Side-Chain Edits in a Minibinder for an L7Ae-Family Protein

The target is a ribosomal protein L7Ae/L30e/S12e/Gadd45 domain-containing protein from an Acidobacteriota bacterium, possibly a single domain of it. All structures and binding effects described here are computed, and none is measured.

Target sequence: MTKDQAVASPETLFGFAVRARILLVGRDNIARARGRLHFVLVTEDLSANSRDEILEDFRHYPVVACYTSAELEKLLGVRNTKVVGFRKSTLAQSIYLALKEHRIHSPA

Starting binder, 83 residues: SKEEAIEELKRTFVALAAFHVEEEGLVSEKADEIFRQFLDGELSAEEAKAKVKEEHPDSPFAQYISPDDREIYLTIKADILSQ

Structure prediction before any mutation:
Amino acid sequence: MTKDQAVASPETLFGFAVRARILLVGRDNIARARGRLHFVLVTEDLSANSRDEILEDFRHYPVVACYTSAELEKLLGVRNTKVVGFRKSTLAQSIYLALKEHRIHSPA
Amino acid sequence: SKEEAIEELKRTFVALAAFHVEEEGLVSEKADEIFRQFLDGELSAEEAKAKVKEEHPDSPFAQYISPDDREIYLTIKADILSQ
Repeated sequence: MTKDQAVASPETLFGFAVRARILLVGRDNIARARGRLHFVLVTEDLSANSRDEILEDFRHYPVVACYTSAELEKLLGVRNTKVVGFRKSTLAQSIYLALKEHRIHSPA
Repeated sequence: SKEEAIEELKRTFVALAAFHVEEEGLVSEKADEIFRQFLDGELSAEEAKAKVKEEHPDSPFAQYISPDDREIYLTIKADILSQ
């Protein structure tokens, strides 16, 4: 279908993600969702050391690096957050595809 | 209105599934109607999958008929209705 522009805006998709409670905030929560996770987002302002730890911990999942923590607060309503997981769903898959150019890790 | 918001939500979820099916080379017109019936509870997941396979035997669209995705849709719909 050539009507991919009829799909909702990124802002709308993030709003749905919040309301549907598919977001997992912080590495402990993401780790507990192992097997039900689609991808991980880290913020651009995450320290290099913390990013390296996240990439090792979640080496089995795609990881994108996009937005600052402040931008994430505006988009998702989460405060002081630099790592977010998205539970498996068509919604998460669509968000991932919209952010795919910012991918810093692919599990194979 | 709430009705308009729910229709936009439904259209969005249909479009999300159709987008992924189109990437896999699928005809989506009848599948869109079946998916709308699935989201509304008019068809169970098994009924909707059976109808998709009957109408579009080569289609991967059946894999996007997911009770988990319907639960996500219903959660957002409930939030809209509660406003």

The binder meets the target with its first and fifth helices. From helix 1, Leu9 and Thr12 rest on target Phe16, Leu16 on target Leu13 and Leu91, and Phe19 on target Asp4 and Val7, while His20 hydrogen-bonds to target Ser94. From helix 5, Asp69 hydrogen-bonds to target Thr90, and Asp79 forms a salt bridge with target Arg19. Between them, Ile72, Thr75 and Ile76 surround target Ala20. Each variant is compared with the parent, the best design so far.

1. T12V replaces the helix 1 threonine that leans on target Phe16. The variant comes out ahead in the prediction and becomes the parent. Valine keeps that contact and adds target Ala8, while binder Arg11 gains a hydrogen bond to the backbone of target Val7, and binder Ala15 also meets Val7. Trading a hydroxyl for a methyl probably suits this nonpolar patch.

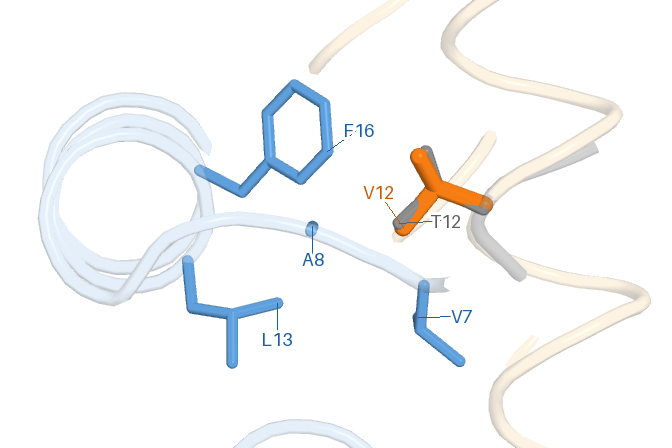
T12V beside target Val7, Ala8, Leu13 and Phe16, with the old side chain gray, the new one orange and the target blue. Each close-up shows one of several predicted models, with close polar atoms joined by dashes; only those that persist from model to model count as bonds in the text.

2. F13E puts a charge in helix 1, where binder Phe13 only grazes target Phe16. The result is a predicted loss. Glutamate finds no lasting partner, and the binder shifts, losing the Leu9 contact and the Arg11 hydrogen bond despite a new salt bridge from its Glu8 to target Arg19. The ring may help hold the helix in position.

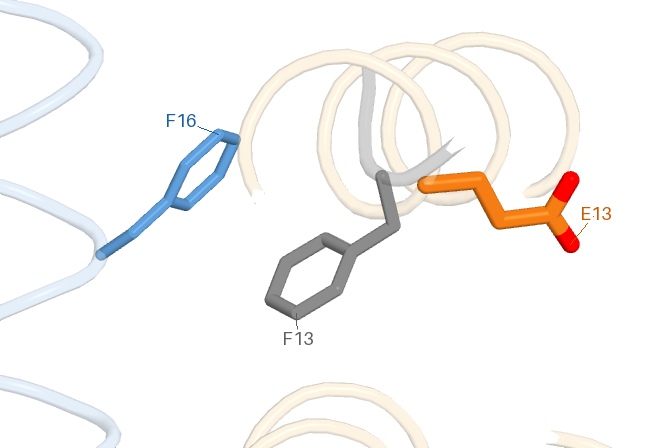
F13E with target Phe16.

3. I72K changes the helix 5 isoleucine lying against target Ala20 and Ile22. The calculation strongly disfavors it and yields no reliable binding arrangement. A charged amine is probably costly to bury among these hydrocarbon side chains.

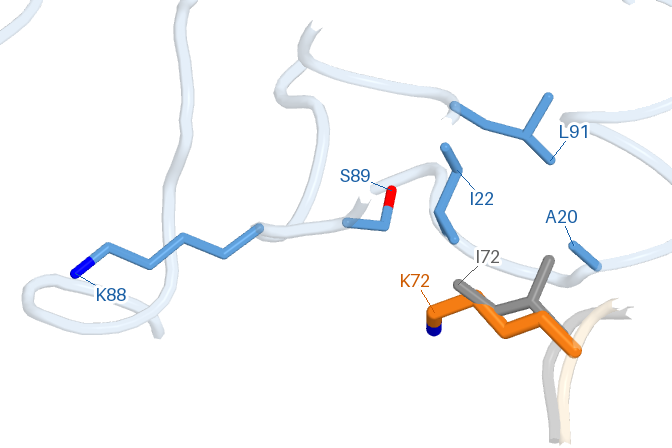
I72K among target Ala20, Ile22, Lys88, Ser89 and Leu91.

4. A15F enlarges the helix 1 alanine that touches target Val7. This variant is a much poorer predicted binder, and its placement on the target is uncertain. A space that fits a methyl group may have no room for a ring.

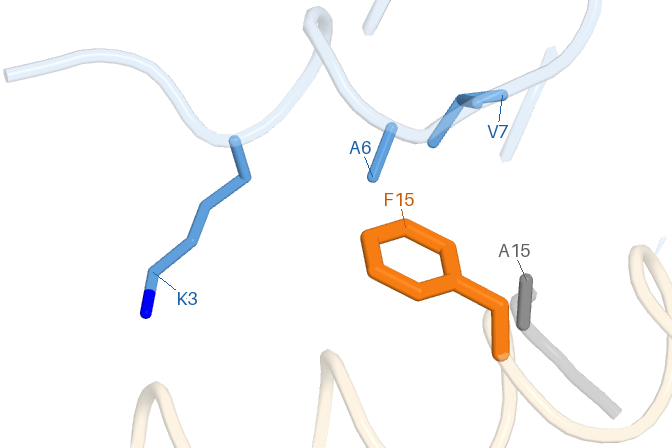
A15F near target Lys3, Ala6 and Val7.

5. L16Y alters the helix 1 leucine that, in the parent, contacts target Val7 and Leu13. The edit is predicted to be harmful. Tyrosine merely brushes target Ser94, and binder Arg11 and His20 lose hydrogen bonds. The rigid, polar-tipped ring seems unable to fill the nonpolar site as leucine does.

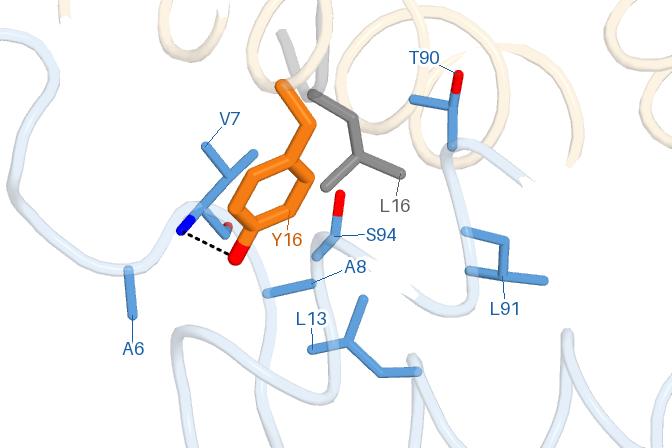
L16Y with target Val7, Leu13, Thr90, Leu91 and Ser94 among its neighbors.

6. D79N neutralizes the helix 5 aspartate paired with target Arg19. The variant comes out behind in the prediction. The binder adopts a different pose, with Asn79 hydrogen-bonded to target Ser94 and touching target Leu97. The salt bridge likely helps set the binder's orientation.

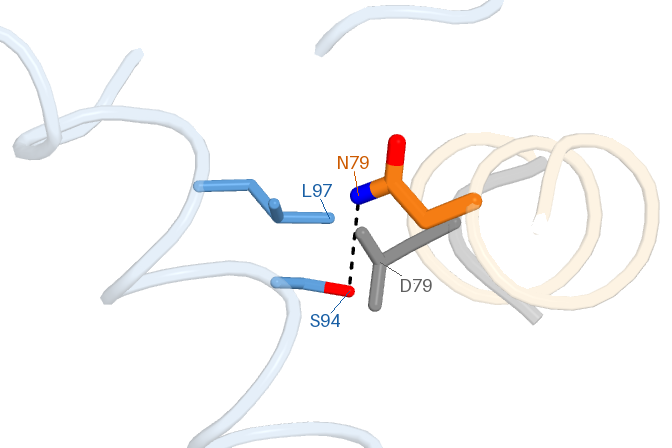
D79N with target Ser94 and Leu97, the old binder superimposed on the new pose.

7. L16V shortens the binder leucine that reaches target Val7 and Leu13. This brings a predicted loss. Valine lies against target Thr90 and Ser94 instead, and the bond from binder His20 to Ser94 disappears. Taken with the tyrosine result, this suggests that leucine's length and shape both matter.

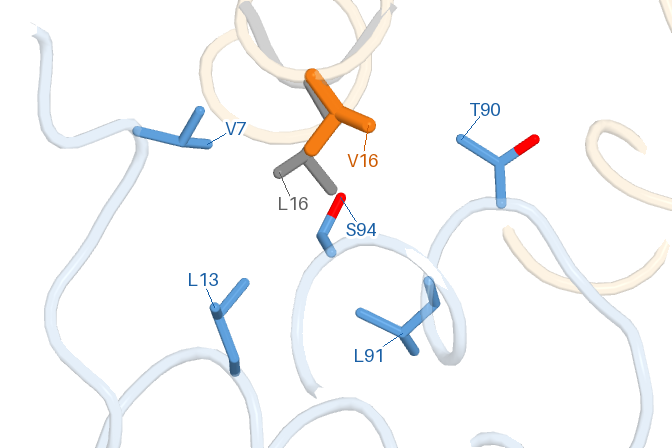
L16V among target Val7, Leu13, Thr90, Leu91 and Ser94.

8. A18W installs tryptophan at a helix 1 position with no stable target contact. The calculation disfavors it. The ring finds no partner either, although binder Phe19 now reaches target Leu97. The contacts do not explain the decline.

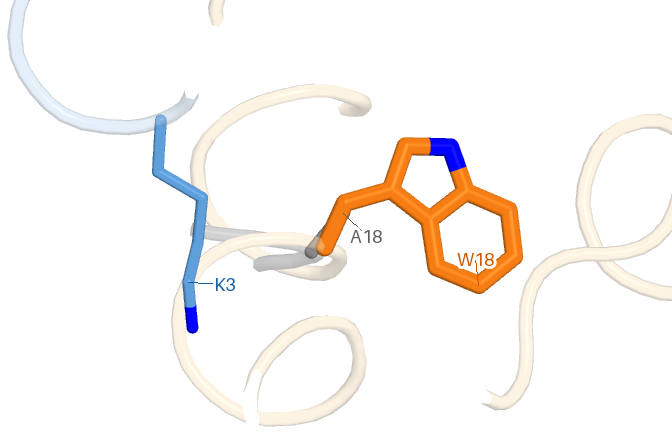
A18W with target Lys3.

9. V21A trims a helix 1 valine that also makes no lasting contact with the target. The variant is a better predicted binder and becomes the parent, carrying T12V+V21A. Alanine stays clear of the target too, so contacts offer no explanation. Its greater preference for helices may steady the binder itself.

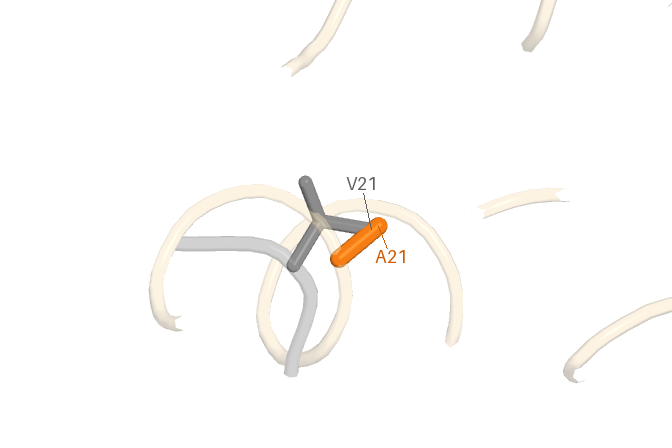
V21A, with no target residue close enough to draw.

10. R11K exchanges the helix 1 arginine that hydrogen-bonds to the backbone of target Val7. A large predicted loss follows. Lysine retains the charge but has no persistent target contact, and a new contact between binder Phe19 and target Val7 does not compensate. The reach and geometry of the guanidinium group appear to matter.

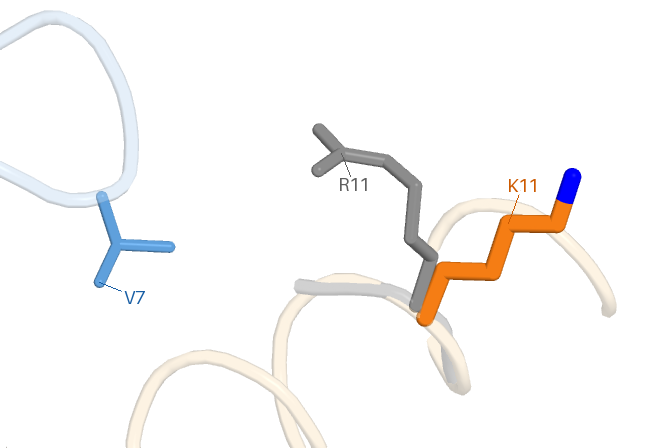
R11K beside target Val7.

11. D69N converts the helix 5 aspartate that grips both the side chain and backbone of target Thr90. The edit is predicted to be very harmful. Asparagine still hydrogen-bonds to Thr90 but loses the backbone bond, and binder Ile72 parts from target Ala20. A carboxylate accepts hydrogen bonds through both oxygens, a role the amide probably cannot fill.

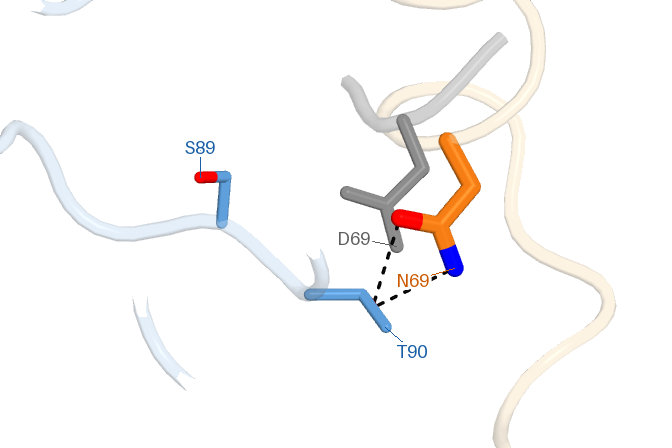
D69N with target Ser89 and Thr90.

12. R11T places a short polar residue where binder Arg11 bonds to the target Val7 backbone. The variant falls behind in the prediction. Like lysine, threonine makes no stable contact, which again points to the value of arginine's bond. The contacts do not show why threonine costs less than lysine.

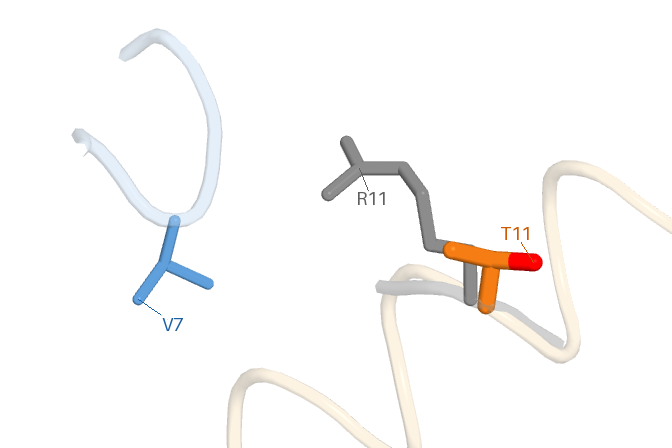
R11T beside target Val7.

13. H20I replaces the helix 1 histidine, which in the parent hydrogen-bonds to target Gln93 and Ser94. It is a predicted gain, and the parent now carries T12V+V21A+H20I. Isoleucine nestles against target Thr90, Gln93 and Leu97. Binder Val12 and Phe19 gain contact with target Val7, while binder Leu16 trades target Leu13 for Thr90. Nonpolar packing along this target helix seems to outweigh the lost hydrogen bonds.

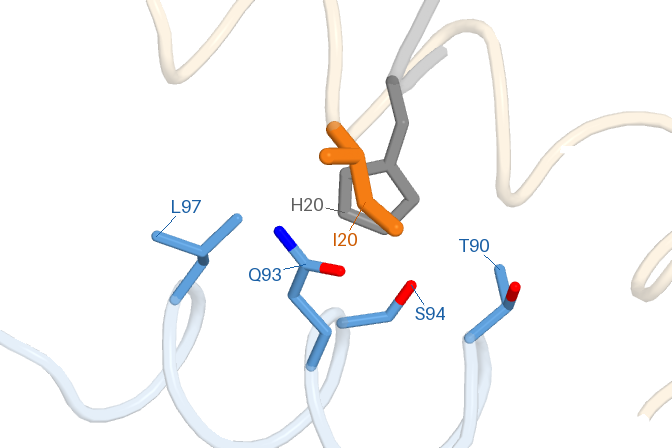
H20I with target Thr90, Gln93, Ser94 and Leu97.

14. I72V removes a carbon from the helix 5 residue now resting on target Ile22. The variant comes out far behind in the prediction. Valine touches target Leu91 in place of Ile22. Since lysine also fares badly, the site appears to need both nonpolar character and isoleucine's reach.

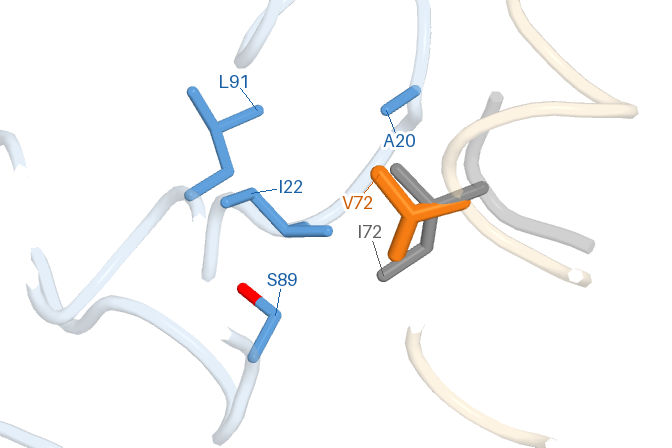
I72V among target Ala20, Ile22, Ser89 and Leu91.

15. E24L swaps out the helix 1 glutamate that hydrogen-bonds to target Gln93 in the parent. It is strongly disfavored by the calculation. Leucine has no lasting target contact, and binder Arg11, Val12 and Ile20 each lose an interaction. The polar link may anchor this end of the helix.

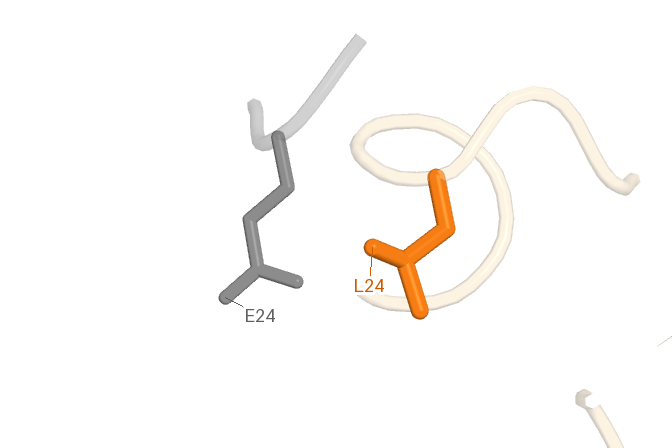
E24L, with the old binder superimposed on the new pose and no target residue close enough to draw.

16. F13M substitutes a flexible chain for the binder ring that now skims target Phe16 and Leu91. The predicted loss is large. Methionine makes no stable target contact, and the helix 1 contacts rearrange: Val12 leaves target Val7, Leu16 leaves target Thr90, and Glu24 loses its hydrogen bond. Hydrophobicity alone does not seem enough here.

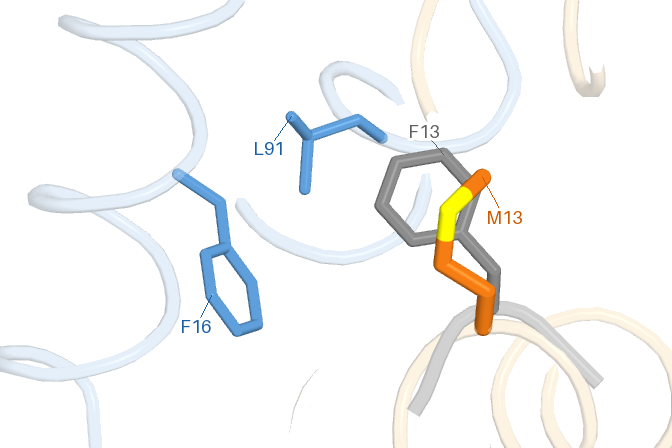
F13M with target Phe16 and Leu91.

17. V12Y puts an aromatic residue where binder Val12 touches target Val7 and Phe16. The variant is a far poorer predicted binder, with no dependable docking position. Threonine and valine are both accommodated here, so tyrosine is probably too large.

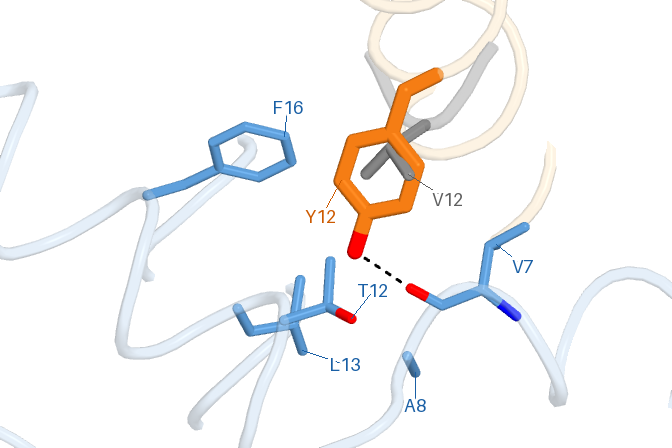
V12Y among target Val7, Ala8, Thr12, Leu13 and Phe16.

18. D69L gives a hydrocarbon side chain to the binder position that hydrogen-bonds with target Thr90. It is predicted to be severely harmful, and the complex cannot be modelled with confidence. Leucine's side chain forms no hydrogen bonds, so this result, like the asparagine one, suggests a need for the carboxylate.

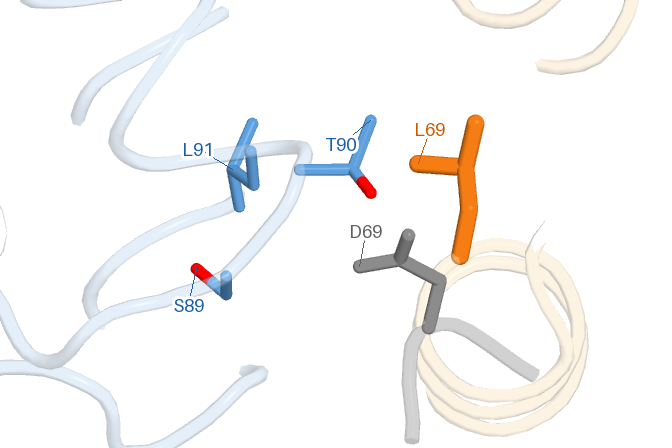
D69L with target Ser89, Thr90 and Leu91.

19. F13I introduces a branched side chain in place of binder Phe13, which lightly touches target Phe16 and Leu91. The variant comes out well behind in the prediction. Isoleucine makes no lasting target contact, binder Leu16 loses target Thr90, and binder Ile20 loses target Leu97. Every replacement tried here disturbs other contacts, suggesting that the ring supports the interface indirectly.

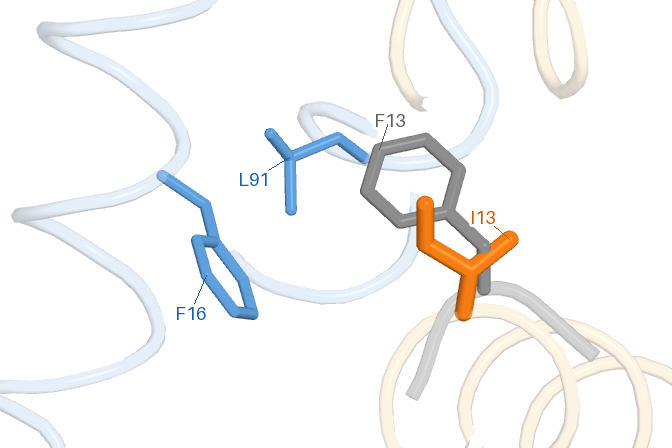
F13I with target Phe16 and Leu91.

The best design overall is variant 13, T12V+V21A+H20I. It is a much better predicted binder than the starting design, and its interface is modelled with confidence.

Final binder: SKEEAIEELKRVFVALAAFIAEEEGLVSEKADEIFRQFLDGELSAEEAKAKVKEEHPDSPFAQYISPDDREIYLTIKADILSQ

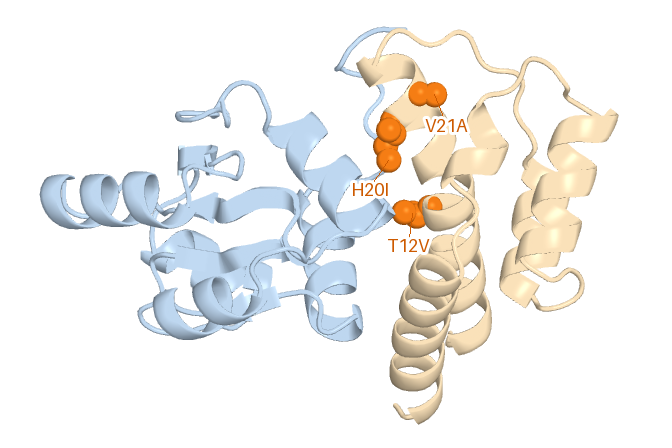
The final complex, with the target pale blue, the binder pale orange and the side chains that differ from the start as orange spheres.

For this target, the predictions favor closely fitted nonpolar side chains held in place by specific polar ones. On binder helix 1, they favor compact Val12 and Ala15 against target Val7, Leu16 between target Val7 and Thr90, and Ile20 against target Thr90, Gln93 and Leu97. On helix 5, they favor Ile72 against target Ile22. Binder Leu9, Phe19, Glu23 and Ile76 also contribute contacts, but no variant tests them.

The favored polar anchors are binder Arg11 to the target Val7 backbone, Glu24 to target Gln93, Asp69 to target Thr90, and Asp79 to target Arg19. Phenylalanine at binder position 13 and alanine at 18 and 21 are also preferred, despite little or no direct contact. The predictions argue against aromatic rings at binder positions 12, 15, 16 and 18, shortening at 16 or 72, charge at 13 or 72, and even conservative changes to the anchors, such as lysine for arginine or asparagine for aspartate.